# Mutations in a minibinder designed against an Actinomycetes lyase

The target was a lyase from Actinomycetes.

Target sequence: MDLRLSCCALAVHDLGEAIGFYRDVLGFKVHDDGQKVSVSPPSQPELRIVLTTPDERSLGSLTFATDDCDATFERIEATDAEVMQEPIDRPHGVRDCAFLDPSGNMLRFSQKRVVDALPG

Starting binder sequence: GYEKIRKELDKLIKKFEKELDKIYKKFKKSSGKAKEKYYEEFVKYSNAANDDLYDKFGGVPDDEVQEKLKKFRRKVKKLVREMREEVRAQ

A model of the two together, with the target as the first chain:
């Protein structure tokens, strides 16, 4: 069975603010079809992260793979983005960091270091 | 209201800031590998503090709670950046 994620929703407080963050800080492409606004990572243009504006506060979490966690961190840290986690090595060969978007959604950037990934 | 939650948050932030200050003072008095060790300790502790605060209060729909959380994160970010620069400069 070959499944690929096509679309998910992310709650934001202010659509314009969120568009600016995802476009300008993360370099995502913005899609606006008149009914929905969504963003995509440049490397995954078919994936749509739909930005919704619900009345109640909701916190989401997204994890993106990166080939270089430290370089990703330095690039985003140079903006006004709120830092949640400085880069740290995790068990099982992962290095990651985390930020919050303007709405408080968790954005994690995870680098797999292949050396120690052994089955069972 | 949110007055009880705000007091609980203030208490926890004060606790974290006290422990971070202890590590920071050791960092300032040290050099070489010891300075790198305290920098790493500060980062690990502050990451854990941010996680705990986010888990407990990140979803609270109160502007004052959210502003206190943001203030703590910004203070930590500033301190970690300054400490990192000191480690790199030695």
């Amino acid at each position: 069975m070959d499944l690929r994620l096509s679309c998910c929703a992310l709650a934001v407080h202010d659509l314009g603010e969120a568009i600016g963050f995802y476009r300008d800080v993360l370099g995502f492409k913005v899609h606006d079809d008149g009914q929905k606004v969504s963003v995509s990572p440049p490397s995954q243009p078919e994936l749509r992260i739909v930005l919704t504006t619900p009345d109640e506060r909701s916190l989401g979490s997204l994890t993106f793979a990166t080939d270089d966690c430290d370089a990703t961190f330095e690039r985003i840290e140079a903006t006004d983005a709120e830092v949640m986690q400085e880069p740290i090595d995790r068990p099982h060969g992962v290095r990651d960091c985390a930020f919050l978007d303007p709405s408080g959604n968790m954005l994690r950037f995870s680098q797999k270091r292949v050396v120690d990934a052994l089955p069972g | 209201g949110y007055e009880k939650i705000r007091k609980e948050l203030d208490k926890l932030i004060k606790k974290f800031e006290k422990e971070l200050d202890k590590i920071y003072k050791k960092f300032k008095k040290s050099s070489g590998k010891a300075k790198e060790k305290y920098y790493e300790e500060f980062v690990k502790y502050s990451n854990a503090a941010n996680d705990d605060l986010y888990d407990k209060f990140g979803g609270v729909p109160d502007d004052e709670v959210q502003e206190k959380l943001k203030k703590f994160r910004r203070k930590v970010k500033k301190l970690v950046r300054e400490m990192r620069e000191e480690v790199r400069a030695q």

All structures and binding outcomes described here were predicted by computer, not measured.

Trial 1. V80L/R84K changed helix 3 of the starting binder, the initial template. Val80 had packed against target Glu86, and Arg84 had formed salt bridges with target Glu77 and Glu86. In our computational screen, the pair was predicted to leave binding about unchanged, and the template was retained. Leu80 kept the packing, while Lys84 had no stable partner. Binder Asp51 gained a hydrogen bond to target Gln85, so the lost bridges may have been either dispensable or compensated.

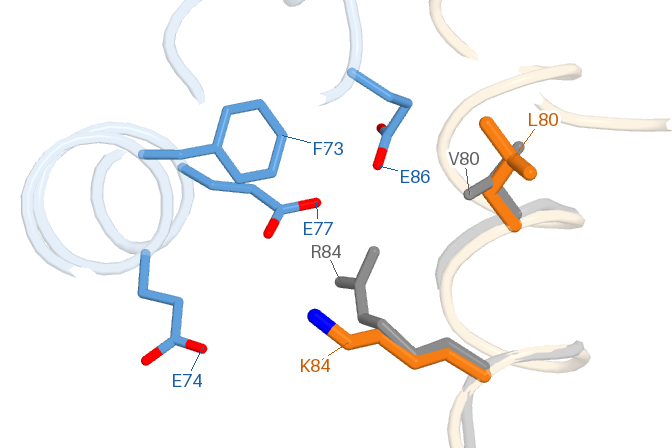
V80L/R84K near target Phe73, Glu74, Glu77 and Glu86, with old side chains in gray, new ones in orange and target residues in blue. Throughout, dashed lines are the polar contacts of just the one model drawn; the discussion ignores those that don't recur across predictions.

Trial 2. G58M replaced a binder loop glycine that only grazed target Arg57 and Leu59. Relative to the template, it seemed to favor predicted complex formation, and it was carried forward. Met58 packed against target Leu59 and Leu100, and its backbone hydrogen-bonded to target Arg57. Binder Arg81 also gained a salt bridge to target Glu77. Covering the leucines with a flexible nonpolar chain may have helped, as may the backbone bond.

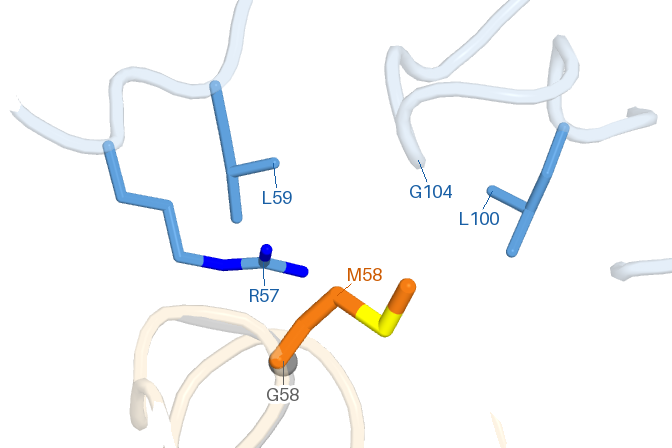
G58M beside target Arg57, Leu59, Leu100 and Gly104.

Trial 3. E40K/G59K altered binder Glu40 in helix 2, which brushed target Ile88, and loop residue Gly59, which brushed target Arg57 and Leu59. For predicted binding, the pair was beneficial, and it entered the template. Lys40 made no lasting contact, while Lys59 packed on target Leu59. Binder Lys77 recovered backbone hydrogen bonds to target Thr79 and Ala81, and binder Arg88 its salt bridge to target Glu74, although the Arg81 bridge disappeared. Added positive charge may have suited this acidic surface, but neither mutation was tested alone.

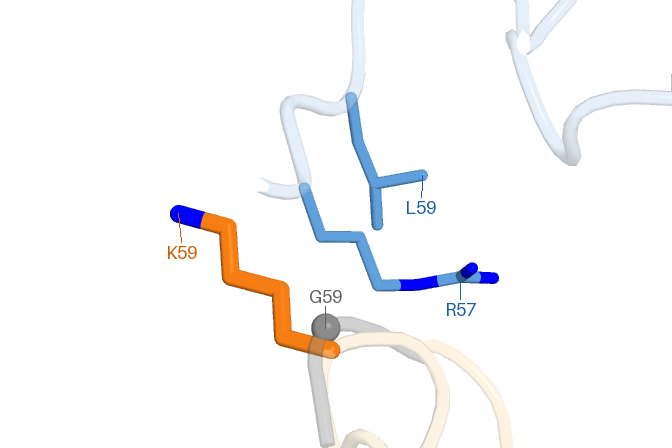
G59K beside target Arg57 and Leu59.

Trial 4. K77R/V80Y/R84D changed binder helix 3. Lys77 had hydrogen-bonded to the backbone of target Glu77, Thr79 and Ala81 and packed on Glu77 and Val83. Val80 had touched target Glu86, and Arg84 had bridged to target Glu77 and Glu86. The screen predicted much weaker binding, and the set was discarded. Arg77 traded the backbone bonds for salt bridges to those glutamates, Tyr80 still touched Glu86, and Asp84 disengaged. Binder Val43 and Asn47 lost their hold on the target's Gln85–Glu86 segment. Added bulk and an acid near acids could each have shifted the pose.

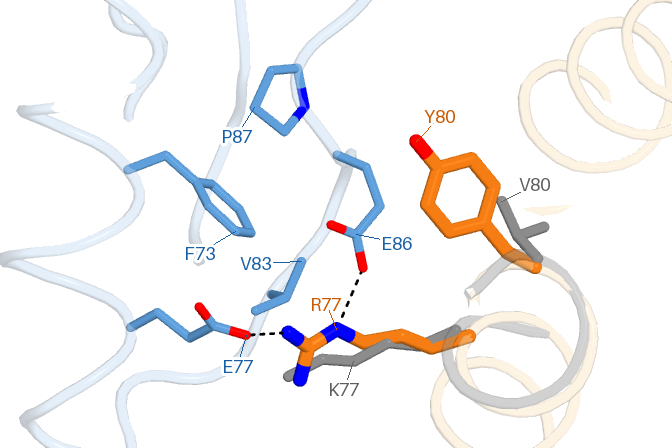
K77R/V80Y near target Phe73, Glu77, Val83 and Glu86, with the old binder superimposed on the new pose.

Trial 5. D51E/Y54R changed binder helix 2. Asp51 had barely reached target Met84, whereas Tyr54 had packed among target Leu59, Met84, Leu100 and Met106 and hydrogen-bonded to the Gly104 backbone. Compared with the template, the pair appeared to strongly disfavor the modelled complex and was dropped. Glu51 remained marginal. Arg54 kept much of the packing and bonded to the backbone of target Gly60 and Gly104, but lost Leu100. Binder Lys77 and Arg88 also lost polar contacts. A charged group probably suited this hydrophobic patch less than a ring did, though Glu51 may have contributed.

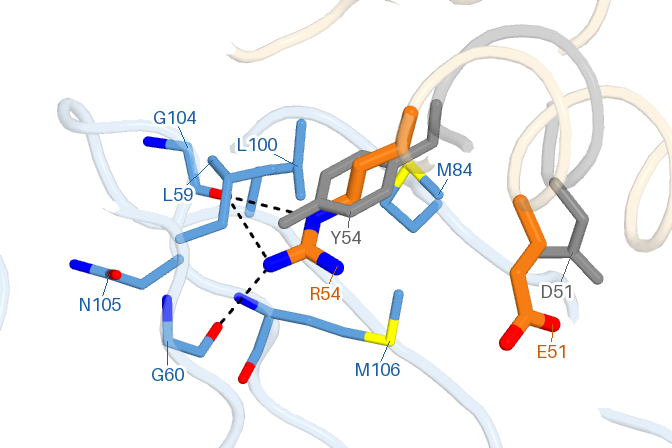
D51E/Y54R near target Leu59, Gly60, Met84, Leu100, Gly104 and Met106.

Trial 6. D51M/M58G/L69Q replaced binder Asp51, at the edge of target Met84; Met58, which lay on target Leu59 and Leu100; and Leu69, a helix 3 residue without a steady partner. As far as computed binding went, the combination was beneficial, and it became the template. Met51 packed on target Met84 and Met106. Gly58 gave up the leucine packing but kept the backbone bond to target Arg57, on which binder Gln66 now packed. Gln69 made no steady contact. Extending nonpolar coverage from position 51 was a plausible, unisolated cause, and Met58 was evidently not essential.

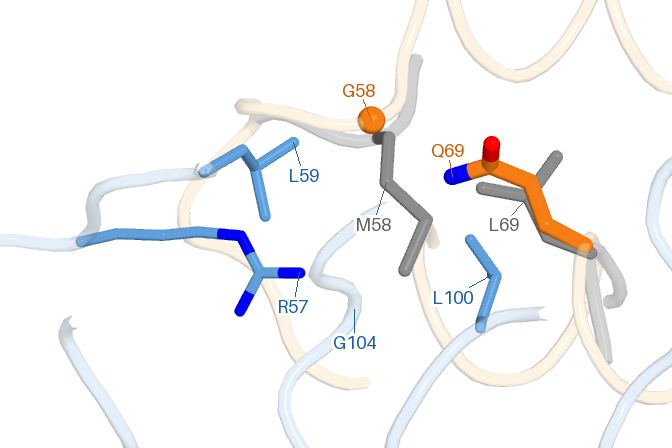
M58G/L69Q, shown with target Arg57, Leu59, Leu100 and Gly104.

Trial 7. G58W/K70H replaced binder Gly58, backbone-bonded to target Arg57, and helix 3 residue Lys70, which packed on target Glu82. The screen predicted a large loss of binding, so the template stood. Trp58 packed on target Ser58 and Leu59, but the backbone bond and binder Gln66's packing on Arg57 were lost. His70 kept the Glu82 contact and added a hydrogen bond. The rigid indole may have displaced a loop that accommodated glycine or methionine, although His70 could not be excluded.

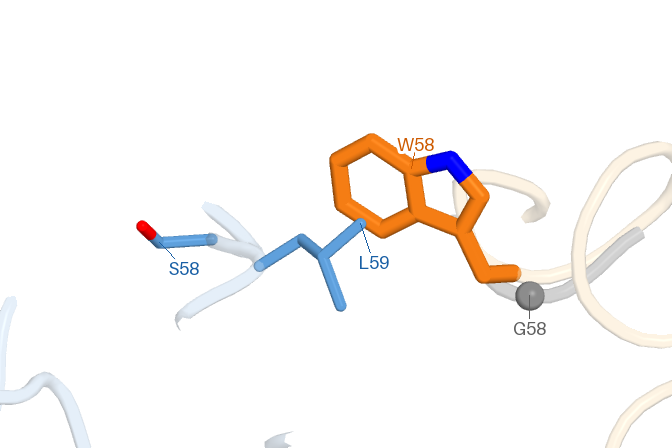
G58W beside target Ser58 and Leu59.

Trial 8. K70R alone replaced the binder lysine lying against target Glu82. Relative to the template, it seemed to leave predicted complex formation unaffected and was not adopted. Arg70 packed on the same glutamate, suggesting that either long, basic side chain could serve.

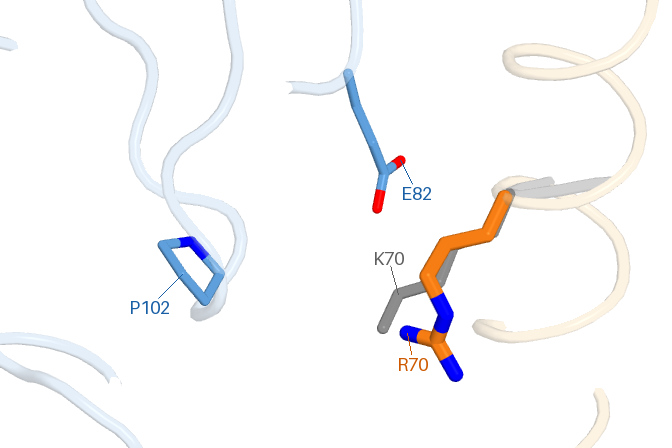
K70R near target Glu82 and Pro102.

Trial 9. Q66N/R73Y/V80I changed binder helix 3. Gln66 had packed on and hydrogen-bonded to target Arg57, Arg73 had bridged to target Glu82 and packed on Leu100, and Val80 had touched target Glu86. For modelled binding, the set was detrimental, and it was rejected. The shorter Asn66 scarcely reached Arg57, Tyr73 packed on target Met84 instead, and Ile80 kept its contact. Binder Asn47, Lys70 and Arg88 also lost contacts. Lost polar pairing at 66 or 73 was a likely cause.

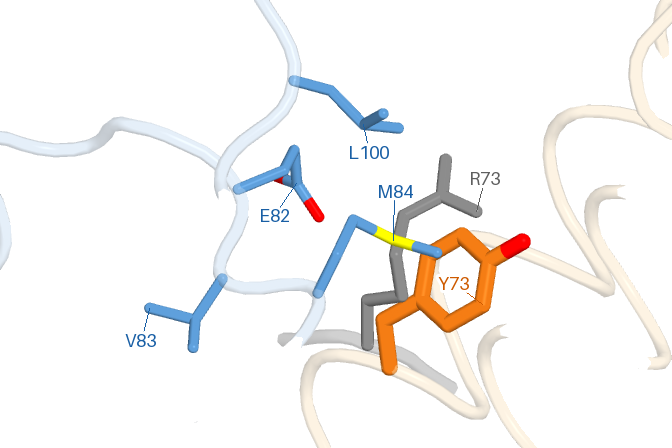
R73Y near target Glu82, Val83, Met84 and Leu100.

Trial 10. Y54V/K59D/K70D replaced binder Tyr54 in the target's hydrophobic patch, Lys59 on target Leu59, and Lys70 on target Glu82. Binding was predicted to weaken sharply, and the template was kept. The complex could not be modelled reliably, so new contacts were unknown. Valine lacks tyrosine's reach and hydroxyl, and Asp70 could have been repelled by Glu82, but the individual effects were unresolved.

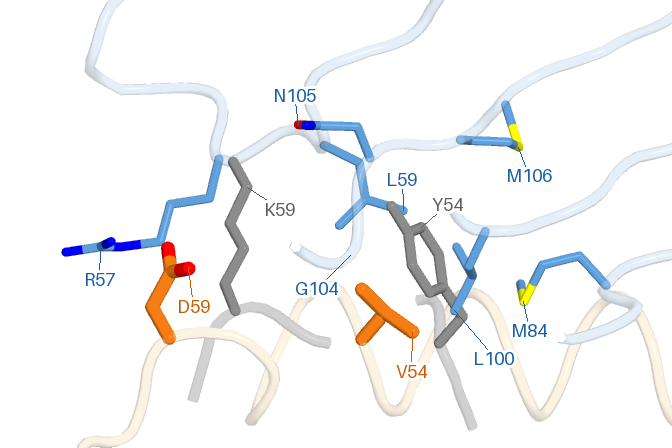
Y54V/K59D with target Arg57, Leu59, Met84, Leu100, Gly104 and Met106.

Trial 11. K59A/K70R replaced the binder lysines packed on target Leu59 and Glu82, respectively. Against the template, the pair appeared to leave computed complex formation about the same and was not kept. Ala59 and Arg70 preserved those contacts. Since K70R alone had been neutral, position 59 apparently needed neither lysine's length nor its charge.

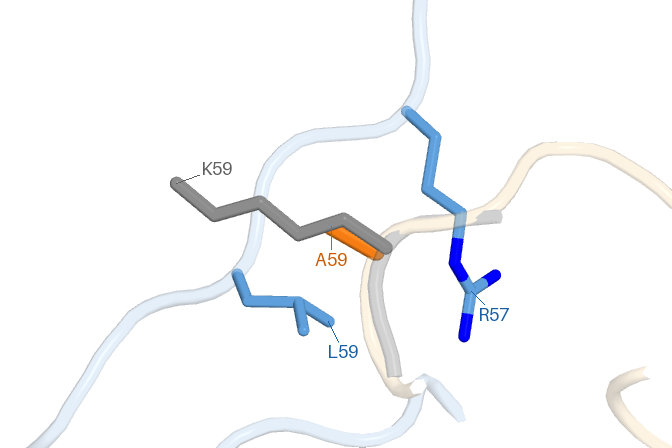
K59A beside target Arg57 and Leu59.

Trial 12. K70R/R73L changed binder Lys70, on target Glu82, and Arg73, which bridged to that glutamate and packed on target Leu100. In terms of predicted binding, the pair was detrimental, and it was discarded. Leu73 packed on target Met84 and Leu100. Arg70 took over the salt bridge and reached target Leu100 and the Asp101 backbone, while binder Asn47 lost its packing on target Glu86. Given the neutral K70R, the loss pointed to R73L, suggesting that nonpolar packing could not replace arginine there.

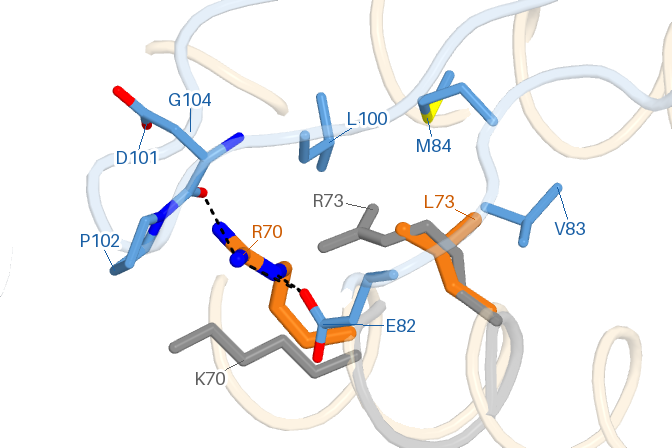
K70R/R73L near target Glu82, Met84, Leu100 and Asp101.

Trial 13. P61K/V80A replaced binder loop residue Pro61, which skimmed target Arg57, and Val80, on target Glu86. The screen predicted essentially unchanged binding, and the template remained. Lys61 packed on Arg57, and Ala80 still touched Glu86. Alongside the leucine in trial 1, this suggested that position 80 tolerated modest changes in size.

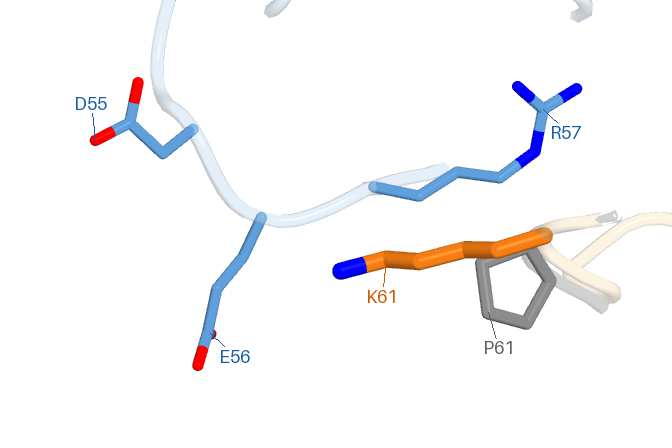
P61K near target Asp55, Glu56 and Arg57.

Trial 14. Q66K/K70R replaced binder Gln66, which packed on and hydrogen-bonded to target Arg57, and Lys70, on target Glu82. Relative to the template, the pair seemed to greatly disfavor the predicted complex and was dropped. Lys66 had no stable partner, while Arg70 formed a salt bridge with Glu82. Trial 8 implicated Q66K by comparison. Lysine cannot accept a hydrogen bond from arginine as glutamine can, and it probably added repulsion.

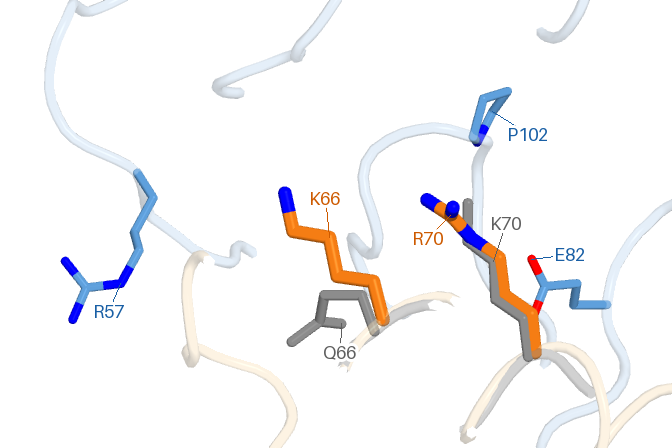
Q66K/K70R near target Arg57, Glu82 and Pro102.

Trial 15. N47K replaced a binder helix 2 asparagine that packed on target Gln85 and Glu86 and hydrogen-bonded to the Glu86 backbone. As far as predicted binding went, it was detrimental, and it was not retained. Lys47 packed on target Gln85 and Ile88, lost the backbone bond and approached target Arg90. The missing bond and like-charge repulsion probably outweighed a new hydrogen bond from binder Asn50 to the target's Val83 backbone.

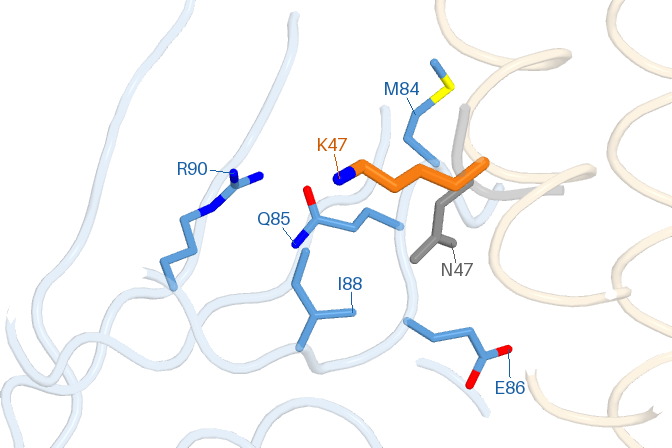
N47K near target Gln85, Glu86, Ile88 and Arg90.

Trial 16. K70W/K77E replaced binder Lys70, on target Glu82, and Lys77, which bonded to the backbone of target Glu77, Thr79 and Ala81. The screen predicted weaker binding, and the pair was rejected. Trp70 hardly touched Glu82. Binder Glu77 still packed on target Val83, but lost the backbone bonds and sat near the like charges of target Glu77 and Asp80. Binder Arg74 gained a salt bridge to that aspartate, apparently too little compensation. Either mutation could have contributed.

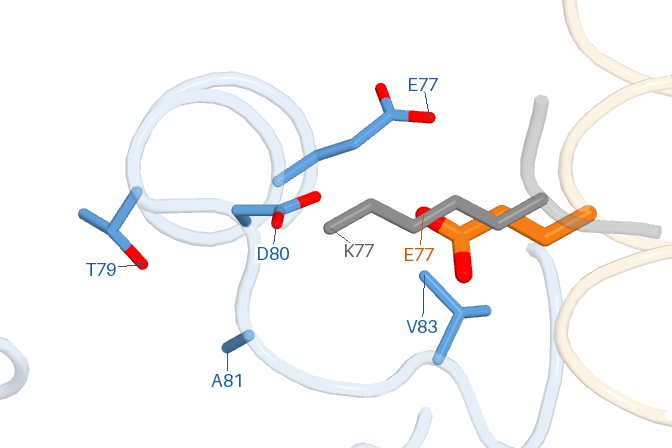
K77E near target Glu77, Thr79, Asp80, Ala81 and Val83.

Trial 17. K77N alone replaced the same binder lysine, with its backbone bonds to target Glu77, Thr79 and Ala81. Compared with the template, it appeared to disfavor the modelled complex and was not adopted. Asn77 packed on target Val83 and bonded to its backbone instead, and binder Asn50 lost its bond to the target's Met84 backbone. Like arginine and glutamate, asparagine failed to reproduce lysine's bonds, which probably required an ammonium group on a long chain.

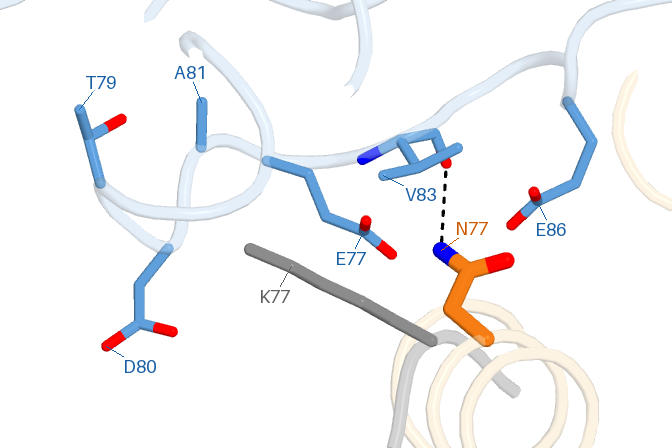
K77N near target Glu77, Thr79, Ala81 and Val83.

The best design came from trial 6 and differed from the start by E40K/D51M/G59K/L69Q, with position 58 restored to glycine. It was predicted to bind far better than the starting design, and its interface was modelled with confidence.

Final binder sequence: GYEKIRKELDKLIKKFEKELDKIYKKFKKSSGKAKEKYYKEFVKYSNAANMDLYDKFGKVPDDEVQEKQKKFRRKVKKLVREMREEVRAQ

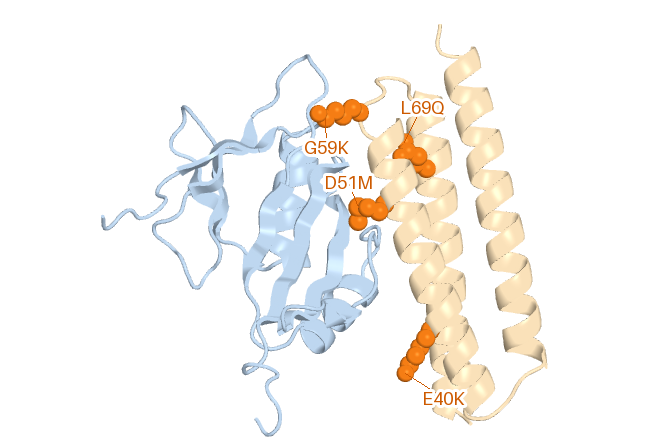
The final complex, with the target in pale blue, the binder in pale orange and side chains that differ from the start as orange spheres.

Overall, the predictions favored nonpolar coverage of target Leu59, Met84, Leu100 and Met106, supplied by binder Tyr54 and Met51, with the tyrosine also bonding to the target's Gly104 backbone. Around this patch they favored specific polar side chains on the binder: Asn47 at the target's Glu86 backbone, a neutral amide with the reach of Gln66 at target Arg57, Arg73 at target Glu82, and Lys77 at the backbone of target Glu77, Thr79 and Ala81. Binder Asn50, on target Met84, and Arg88, paired with target Glu74, also contributed contacts but were never varied.

Other binder positions appeared more permissive. The predictions accepted glycine or methionine at 58, lysine or alanine at 59, lysine or arginine at 70, and alanine, valine or leucine at 80. Lysine at 84 was tolerated alongside Leu80.

The predictions disfavored lysine at binder positions 47 and 66, near target arginines, and replacement of Arg73 or Lys77. They also disfavored designs that removed Tyr54, put tryptophan at 58, or placed acids at 70, 77 or 84 against the target's acidic face, although these changes were tested only in combination with others.